The target is a DUF1311 domain-containing protein from Rhodobacterales: MTQSAMNACAHEAWVKADEDLNDTYAWAMDRANSMSEETAEALRTAQRAWIPYRDAACEAEGILFEGGSIQPLIVYTCLEHLTRQRTEEMRAVYEMN

The starting binder is an antibody Fv: VH: QVQLQQSGAELVKPGASVKISCKASGVNFADLYINWVKQRPGKGLEWIGQIDPDTGETNYNGKFKGKATLTADKSSSTAYMQLSSLSSEDSAVYFCARNSAMSVTGRFAYWGQGTSVTVSS VL: DIQMTQTTSSLSASLGDRVTISCRASQDIYRALNWYQQKPDGTVKLLIYYTSFLHSGVPSRFSGSGSGTDYSLTISNLEQEDIATYFCQQFRSTPWTFGGGTKLEIK

Here is the predicted structure of the unmutated complex.
């Protein structure tokens, strides 16, 4: 498997993780809205703050490999990991009920 | 149940301005980007730009900078597009469409019904 | 800007047919490709996003495939309600751009 093929596979894995997170966010937001407007706003604020954190953290990790053909693989793997972790965190918080 | 309801058809004179509205219901407006798309007969579809209603931030297609101005009002869940200095080339159907502000895979999941703008010569 | 080309502007087929509509990008779009259906009344709906993901509520007879610059939409078992114009659209980089459309008619 070439580096280009590994990079493409990692990108697709992140896309799939992102779809799972978005499904989880929609579910969590429905529950949050049923509780209060304040709960829904707090979730939105948290998620909007998390997105630039995800991007910056994975960019910082990728810079360790700047100029190498492996750099996109490092970035996409980081993005997938943080995205799957966020999904689990969000499920745990909003499953209470 | 997600709906984007656009304002009605407009008949306007060259040189004038027009403001089209797009009201979102059945969805959290602040979780969306609102996009605008132009369709002229025989010219296909052209993306005009988008607005993030939570922040007011906009991103325009360079072809429409200076022509289109996008705004949004969170309290009414309504996005607006103003077209200025109208000419016959601006006669078209204009759609609003939305995508998630949270998703890395962009797609226009829901579209308004379209607003016809006719510029009389 | 990324240009999207649908070389077939119109297509005729019979009910029950399997139809394939092609779309080409001027550069690699890394599968960031969506398909939309516009009915004769002007209504536009999302069918497929990110090359092959079926949007909620879209019949399973619709499918998408491709990579790099070459993409396709396939309709199996064509039905009367599938009379429409089909547009591809790239979501790789702004400005977002659309193909010219392929009008599908039933013989």
């Amino acid at each position: 498997m070439t580096q280009s093929a590994m990079n493409a596979c990692a990108h697709e894995a992140w896309v799939k993780a992102d779809e799972d997170l978005n499904d989880t966010y929609a579910w969590a937001m429905d529950r949050a809205n049923s509780m209060s407007e304040e709960t829904a706003e707090a979730l939105r604020t948290a998620q909007r703050a998390w997105i630039p954190y995800r991007d910056a953290a994975c960019e910082a990790e990728g810079i360790l490999f700047e100029g190498g053909s492996i750099q996109p693989l490092i970035v996409y793997t980081c993005l997938e990991h943080l995205t799957r972790q966020r999904t689990e965190e969000m499920r745990a918080v909003y499953e209470m009920n | 149940q997600v709906q984007l309801q656009q304002s009605g058809a407009e008949l306007v004179k060259p040189g004038a301005s027009v403001k089209i509205s797009c009201k979102a219901s059945g969805v959290n407006f602040a979780d969306l980007y609102i996009n605008w798309v132009k369709q002229r007969p025989g010219k296909g579809l052209e993306w005009i730009g988008q607005i993030d209603p939570d922040t007011g931030e906009t991103n325009y297609n360079g072809k429409f900078k200076g022509k289109a101005t996008l705004t949004a009002d969170k309290s009414s869940s309504t996005a607006y597009m103003q077209l200025s200095s109208l000419s016959s080339e601006d006669s078209a159907v204009y759609f609003c469409a939305r995508n998630s502000a949270m998703s890395v895979t962009g797609r226009f999941a829901y579209w308004g019904q379209g607003t016809s703008v006719t510029v009389s010569s | 800007d990324i240009q999207m080309t649908q070389t077939t502007s119109s297509l005729s087929a019979s009910l029950g047919d399997r139809v394939t509509i092609s779309c080409r990008a001027s550069q690699d779009i890394y599968r960031a490709l969506n398909w939309y259906q516009q009915k004769p009344d002007g209504t536009v709906k999302l069918l497929i996003y990110y090359t092959s993901f079926l949007h909620s509520g879209v019949p399973s007879r619709f499918s998408g495939s491709g990579s790099g610059t070459d993409y396709s939409l396939t309709i199996s078992n064509l039905e009367q309600e599938d009379i429409a114009t089909y547009f591809c659209q790239q979501f790789r980089s702004t400005p977002w751009t659309f193909g010219g459309g392929t009008k599908l008619e039933i013989k």

The site is helical. Target residues W14 and V15 lie near acidic D18 and E19, while Y25 and I51 adjoin basic R44 and R48. Numbering is sequential along each chain. All structures and binding effects here come from computation, not from experiment.

What happens with heavy-chain S103->D plus light-chain Y49->L and Y50->F?

Result: Predicted affinity decreases sharply, and the variant cannot be placed reliably. Leucine cannot make light-chain Y49's hydrogen bond to target E19, and the new aspartate may repel target D18 and E19.

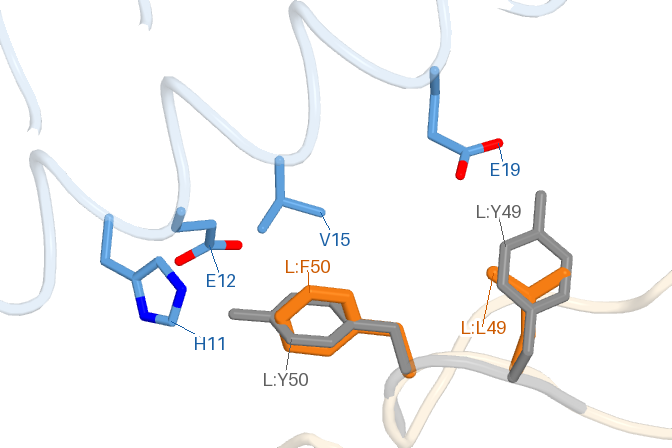
Light-chain Y50->F and Y49->L are overlaid on the earlier pose, with old side chains gray, new ones orange and target H11, E12, V15 and E19 blue. Only one of the repeated predictions is pictured each time, with dashes for its possible hydrogen bonds; the text counts only contacts that most of the models share.

What does heavy-chain D54->Y do alone?

Result: It is predicted to strengthen binding, and the variant becomes the current lead. This CDR-H2 position trades a salt bridge with target R48 for packing against R44 and R48 and a hydrogen bond to T45. Aromatic rings pair well with arginine, which may offset the lost charge attraction.

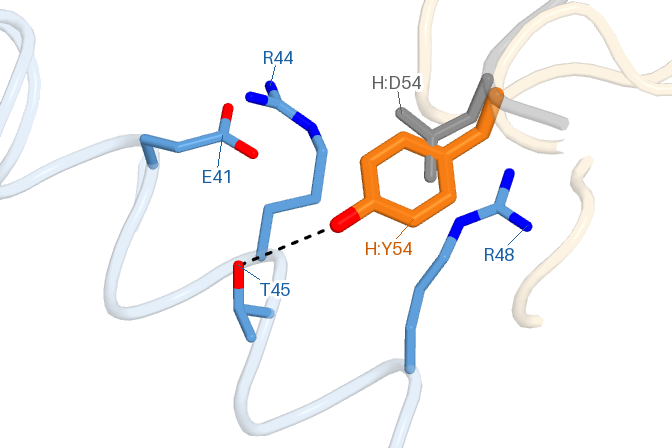
Heavy-chain D54->Y is shown with target R44, T45 and R48.

How do heavy-chain A30->L and R107->K fare with light-chain R31->Y?

Result: Predicted affinity increases, and all three are kept. Heavy-chain L30 preserves contact with target R44 and R48, and K107 retains the salt bridge to target E19. In CDR-L1, tyrosine rests against target H11 and Y76, where arginine has no lasting contact. That packing may help, though the change is not isolated.

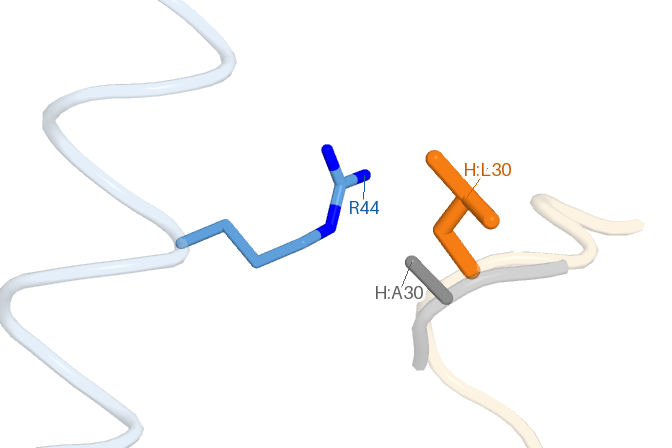
Heavy-chain A30->L appears beside target R44.

What about heavy-chain N28->Q, D31->N and M102->W?

Result: These are predicted to weaken binding greatly, leaving no dependable pose. Asparagine lacks the charge for D31's salt bridge to target R44, and tryptophan may be too bulky among target Y25, Q47, R48 and I51.

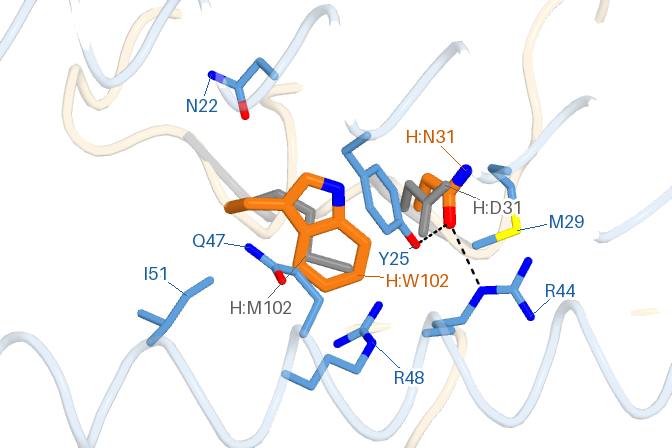
Heavy-chain M102->W and D31->N appear with target Y25, R44, R48 and I51.

What follows from heavy-chain N28->D and M102->F with light-chain F53->N?

Result: Predicted affinity decreases, despite a salt bridge from heavy-chain D28 to target R44. Heavy-chain F102 keeps methionine's partners, while light-chain N53 gives up packing against target E12, V15 and K16. The contacts do not single out a cause.

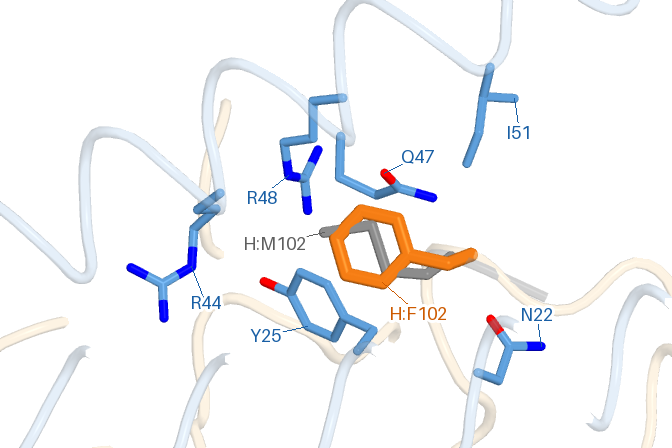
Heavy-chain M102->F is drawn with target Y25, Q47, R48 and I51.

What if heavy-chain M102->F comes with heavy-chain A101->V and light-chain T94->F?

Result: This combination is predicted to strengthen binding and becomes the current lead. In CDR-H3, V101 packs against target R48, which alanine only grazes, and F102 again takes over methionine's contacts. Light-chain position 94 makes no stable contact either way. Fuller CDR-H3 packing is a plausible reason.

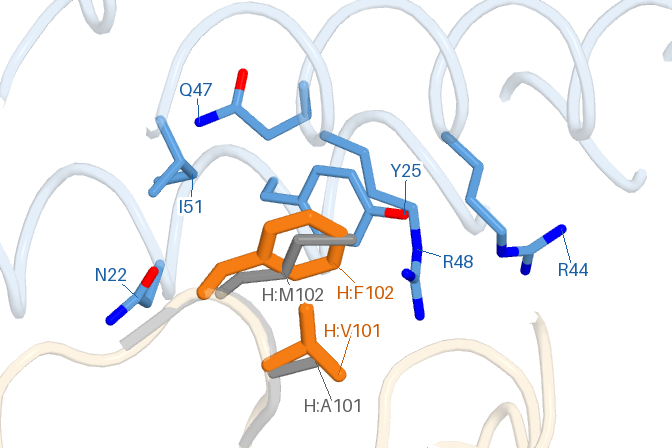
Heavy-chain M102->F and A101->V appear with target Y25, R48 and I51.

How do heavy-chain N28->G, D31->R and Y54->R fare?

Result: Predicted affinity decreases steeply, with no trustworthy placement. Heavy-chain D31 and Y54 both touch target R44 in the current lead, so the arginines probably bring positive charge against an already basic patch.

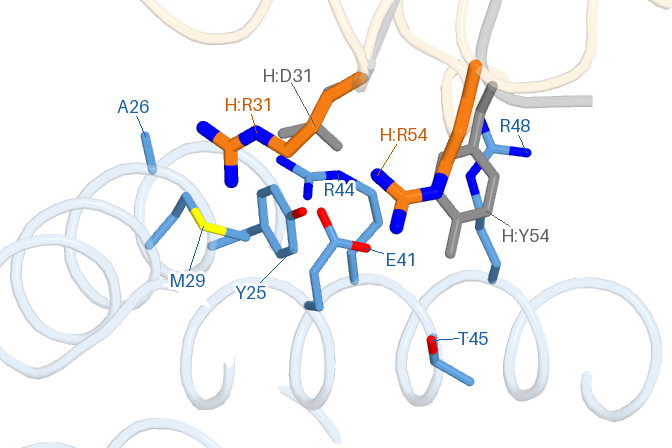
Heavy-chain Y54->R and D31->R are overlaid on the earlier pose near target Y25, E41, R44 and R48.

What about heavy-chain D52->V and V104->F with light-chain Y50->P?

Result: They are predicted to weaken binding markedly. Heavy-chain V52 forfeits the salt bridge to target R48, and F104 loses both packing and a backbone hydrogen bond with target D18. Light-chain P50 no longer reaches target W14. Any of these could contribute.

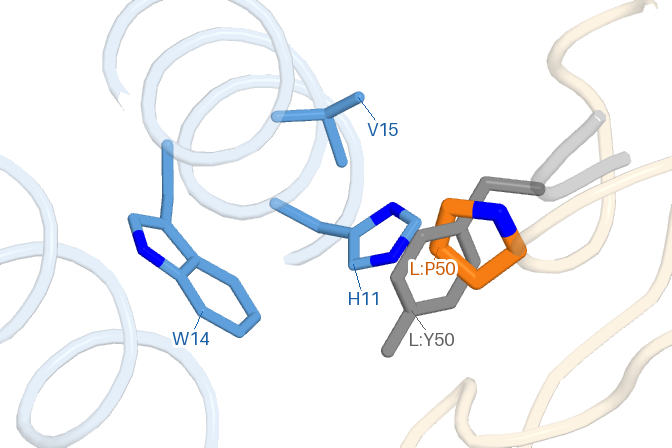
Light-chain Y50->P is shown with target H11, W14 and V15.

What comes of heavy-chain F102->L and V104->A with light-chain F53->N?

Result: Predicted affinity decreases. Heavy-chain L102 loses target R48, and A104 keeps its backbone hydrogen bond to target D18 but stops packing there. Light-chain N53 exchanges packing for a hydrogen bond to target K16. Together, the smaller side chains may fit too loosely.

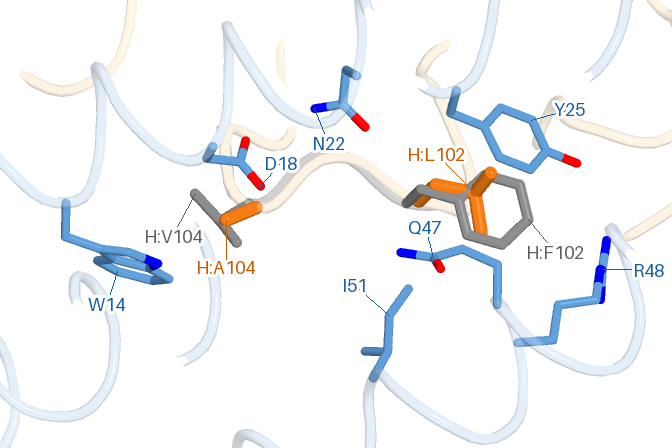
Heavy-chain F102->L and V104->A appear with target W14, D18, Y25 and R48.

What does light-chain F53->T do by itself?

Result: The change is predicted to weaken binding. The CDR-L2 phenylalanine lies across target E12, V15 and K16, whereas threonine only brushes E19, apparently offering nothing in place of that packing.

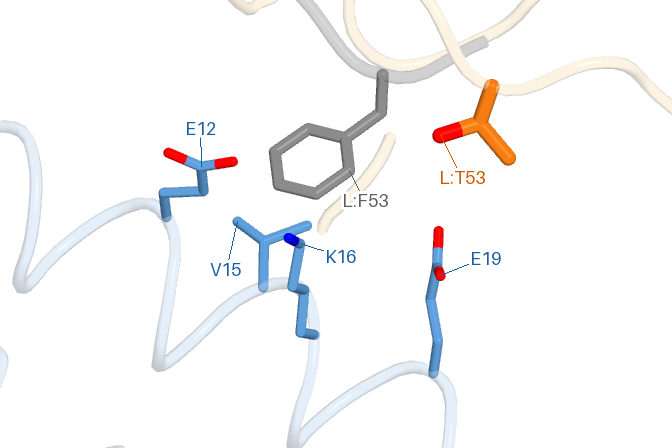
Light-chain F53->T is drawn with target E12, V15, K16 and E19.

How does heavy-chain V101->A fare with light-chain Y49->M and F53->H?

Result: Predicted affinity decreases substantially. Light-chain H53 still touches target V15 and hydrogen-bonds to E12, but heavy-chain A101 scarcely reaches target R48. Target E19 loses both its packing with light-chain framework position 49 and its salt bridge to heavy-chain K107. These losses may add up.

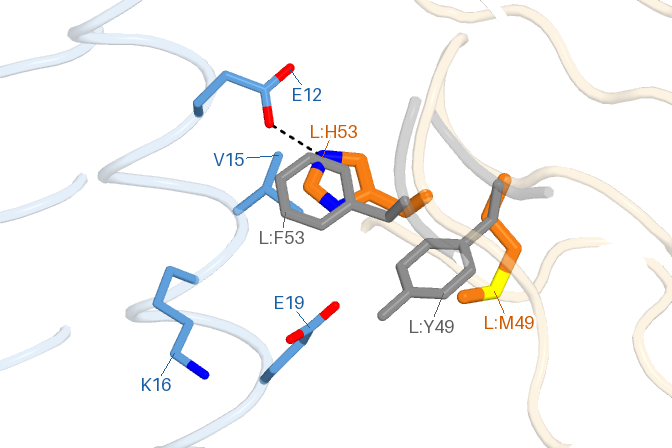
Light-chain F53->H and Y49->M appear with target E12, V15, K16 and E19.

What happens with the reversal, heavy-chain Y54->D?

Result: Predicted affinity is about the same, and the current lead keeps tyrosine. Aspartate gives up contact with target E41 and R44 but restores the salt bridge to R48. In this background, the two kinds of interaction seem comparable.

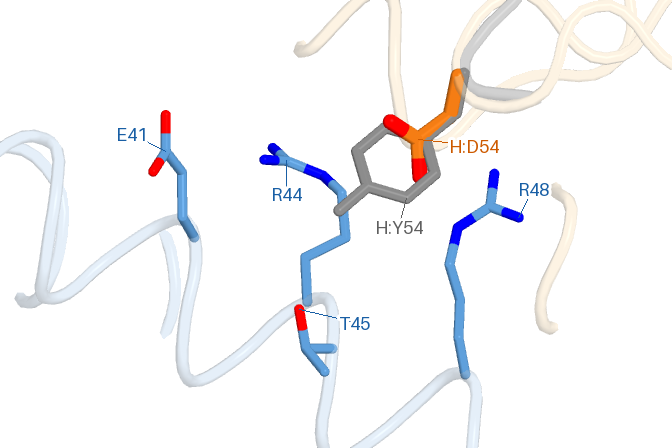
Heavy-chain Y54->D is shown with target E41, R44 and R48.

What about heavy-chain D31->Y and T105->D with light-chain Y31->N?

Result: They are predicted to weaken binding severely, and no credible pose emerges. The changes remove the carboxylate that engages target Y25 and R44, and the ring that covers A8 and H11. Heavy-chain D105 may also repel target E19.

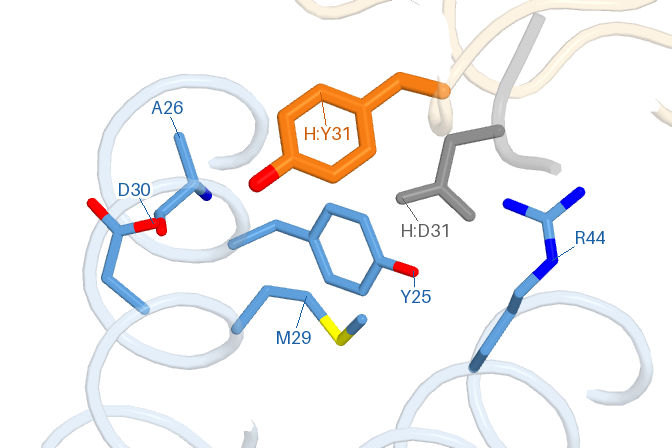
Heavy-chain D31->Y is drawn with target Y25, M29 and R44.

What does light-chain F53->N do alone?

Result: Predicted affinity holds roughly steady, and phenylalanine stays. Hydrogen bonds to target E12 and K16 appear to compensate for the lost packing. This suggests that asparagine alone does not explain the earlier declines in variants carrying it.

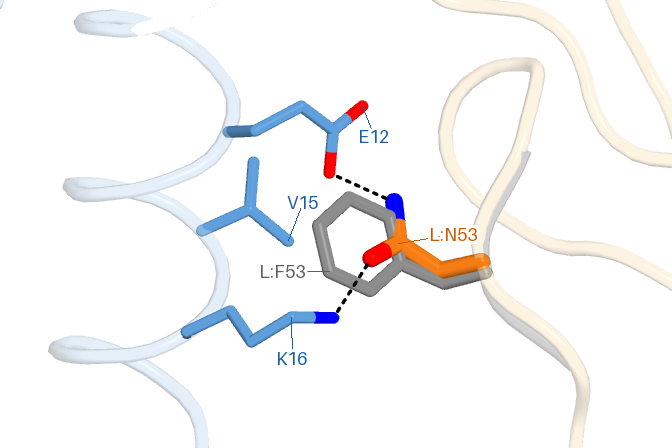
Light-chain F53->N appears with target E12, V15 and K16.

How do heavy-chain V101->I and S103->D fare with light-chain S52->R?

Result: Predicted affinity decreases. Heavy-chain I101 largely loses valine's contact with target R48, and D103 replaces a neutral neighbor of target D18 with a like charge, probably causing repulsion. Light-chain position 52 remains peripheral.

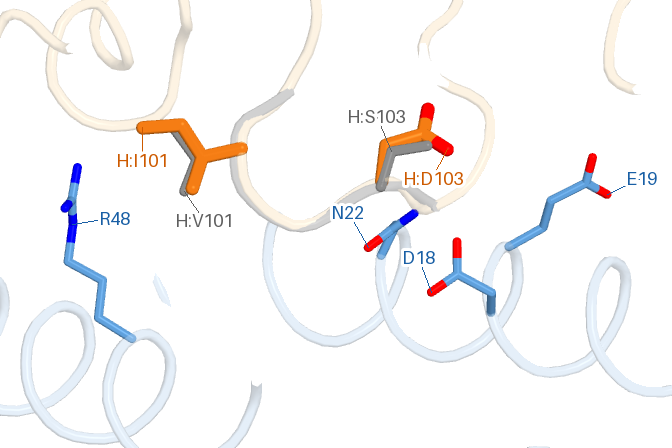
Heavy-chain S103->D and V101->I are shown with target D18, E19, N22 and R48.

What is the effect of heavy-chain F102->I?

Result: Predicted binding is essentially unchanged, so the current lead stands. Isoleucine keeps target Y25 and Q47 but loses R48 and I51, and heavy-chain K107's salt bridge to target E19 disappears. Those lost contacts seem dispensable here, perhaps offset by new light-chain contacts with target Y76 and E19.

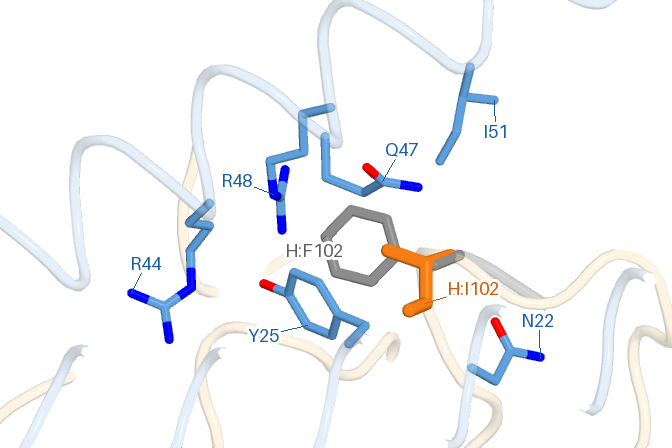
Heavy-chain F102->I is drawn with target Y25, Q47, R48 and I51.

What follows from heavy-chain L30->E and Y54->I with light-chain Y50->L?

Result: These are predicted to weaken binding greatly. Heavy-chain E30 gains a salt bridge to target R44 but sits near acidic E41. Heavy-chain I54 retains only target R48, and light-chain L50 loses target H11 and W14 while picking up E12. Repulsion and lost aromatic packing may both matter.

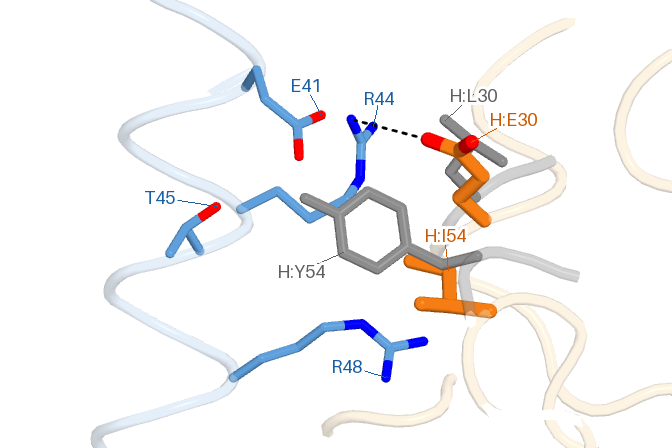
Heavy-chain Y54->I and L30->E appear with target E41, R44 and R48.

The best design overall carries heavy-chain A30->L, D54->Y, A101->V, M102->F and R107->K, plus light-chain R31->Y and T94->F. Its interface is modelled with confidence, and its predicted binding is far stronger than the starting binder's.

Its sequence is: VH: QVQLQQSGAELVKPGASVKISCKASGVNFLDLYINWVKQRPGKGLEWIGQIDPYTGETNYNGKFKGKATLTADKSSSTAYMQLSSLSSEDSAVYFCARNSVFSVTGKFAYWGQGTSVTVSS VL: DIQMTQTTSSLSASLGDRVTISCRASQDIYYALNWYQQKPDGTVKLLIYYTSFLHSGVPSRFSGSGSGTDYSLTISNLEQEDIATYFCQQFRSFPWTFGGGTKLEIK

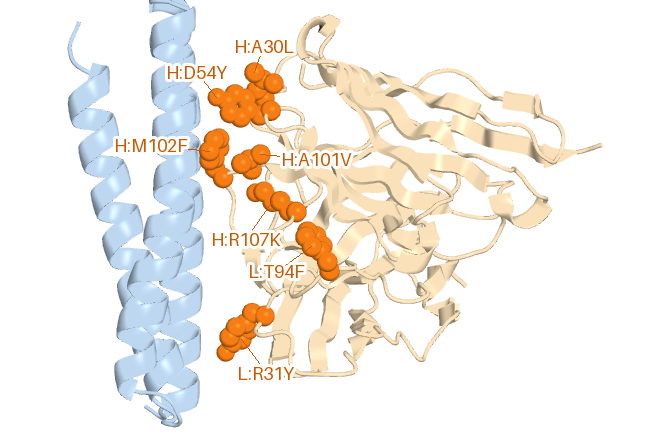
The final complex shows the target in pale blue, the binder in pale orange and the changed side chains as orange spheres.

Around target R44 and R48, the predictions favor aspartates at heavy-chain 31 and 52, tyrosine or aspartate at 54, and packing from L30 and V101. Heavy-chain 102 suits a hydrophobic side chain, such as phenylalanine or isoleucine, against target Y25 and Q47.

Along target A8 to E19, they favor valine at heavy-chain 104, a basic residue at 107, and tyrosines at light-chain 31, 49 and 50. Light-chain 53 can either pack, as phenylalanine, or hydrogen-bond, as asparagine, while threonine does neither well.

The predictions argue against arginine facing the basic patch, acids at heavy-chain 103 or 105 near target D18 and E19, and oversized side chains such as heavy-chain W102 or F104. Only heavy-chain 54 and 102 and light-chain 53 are changed singly, so the other preferences are inferences from contacts and combined changes.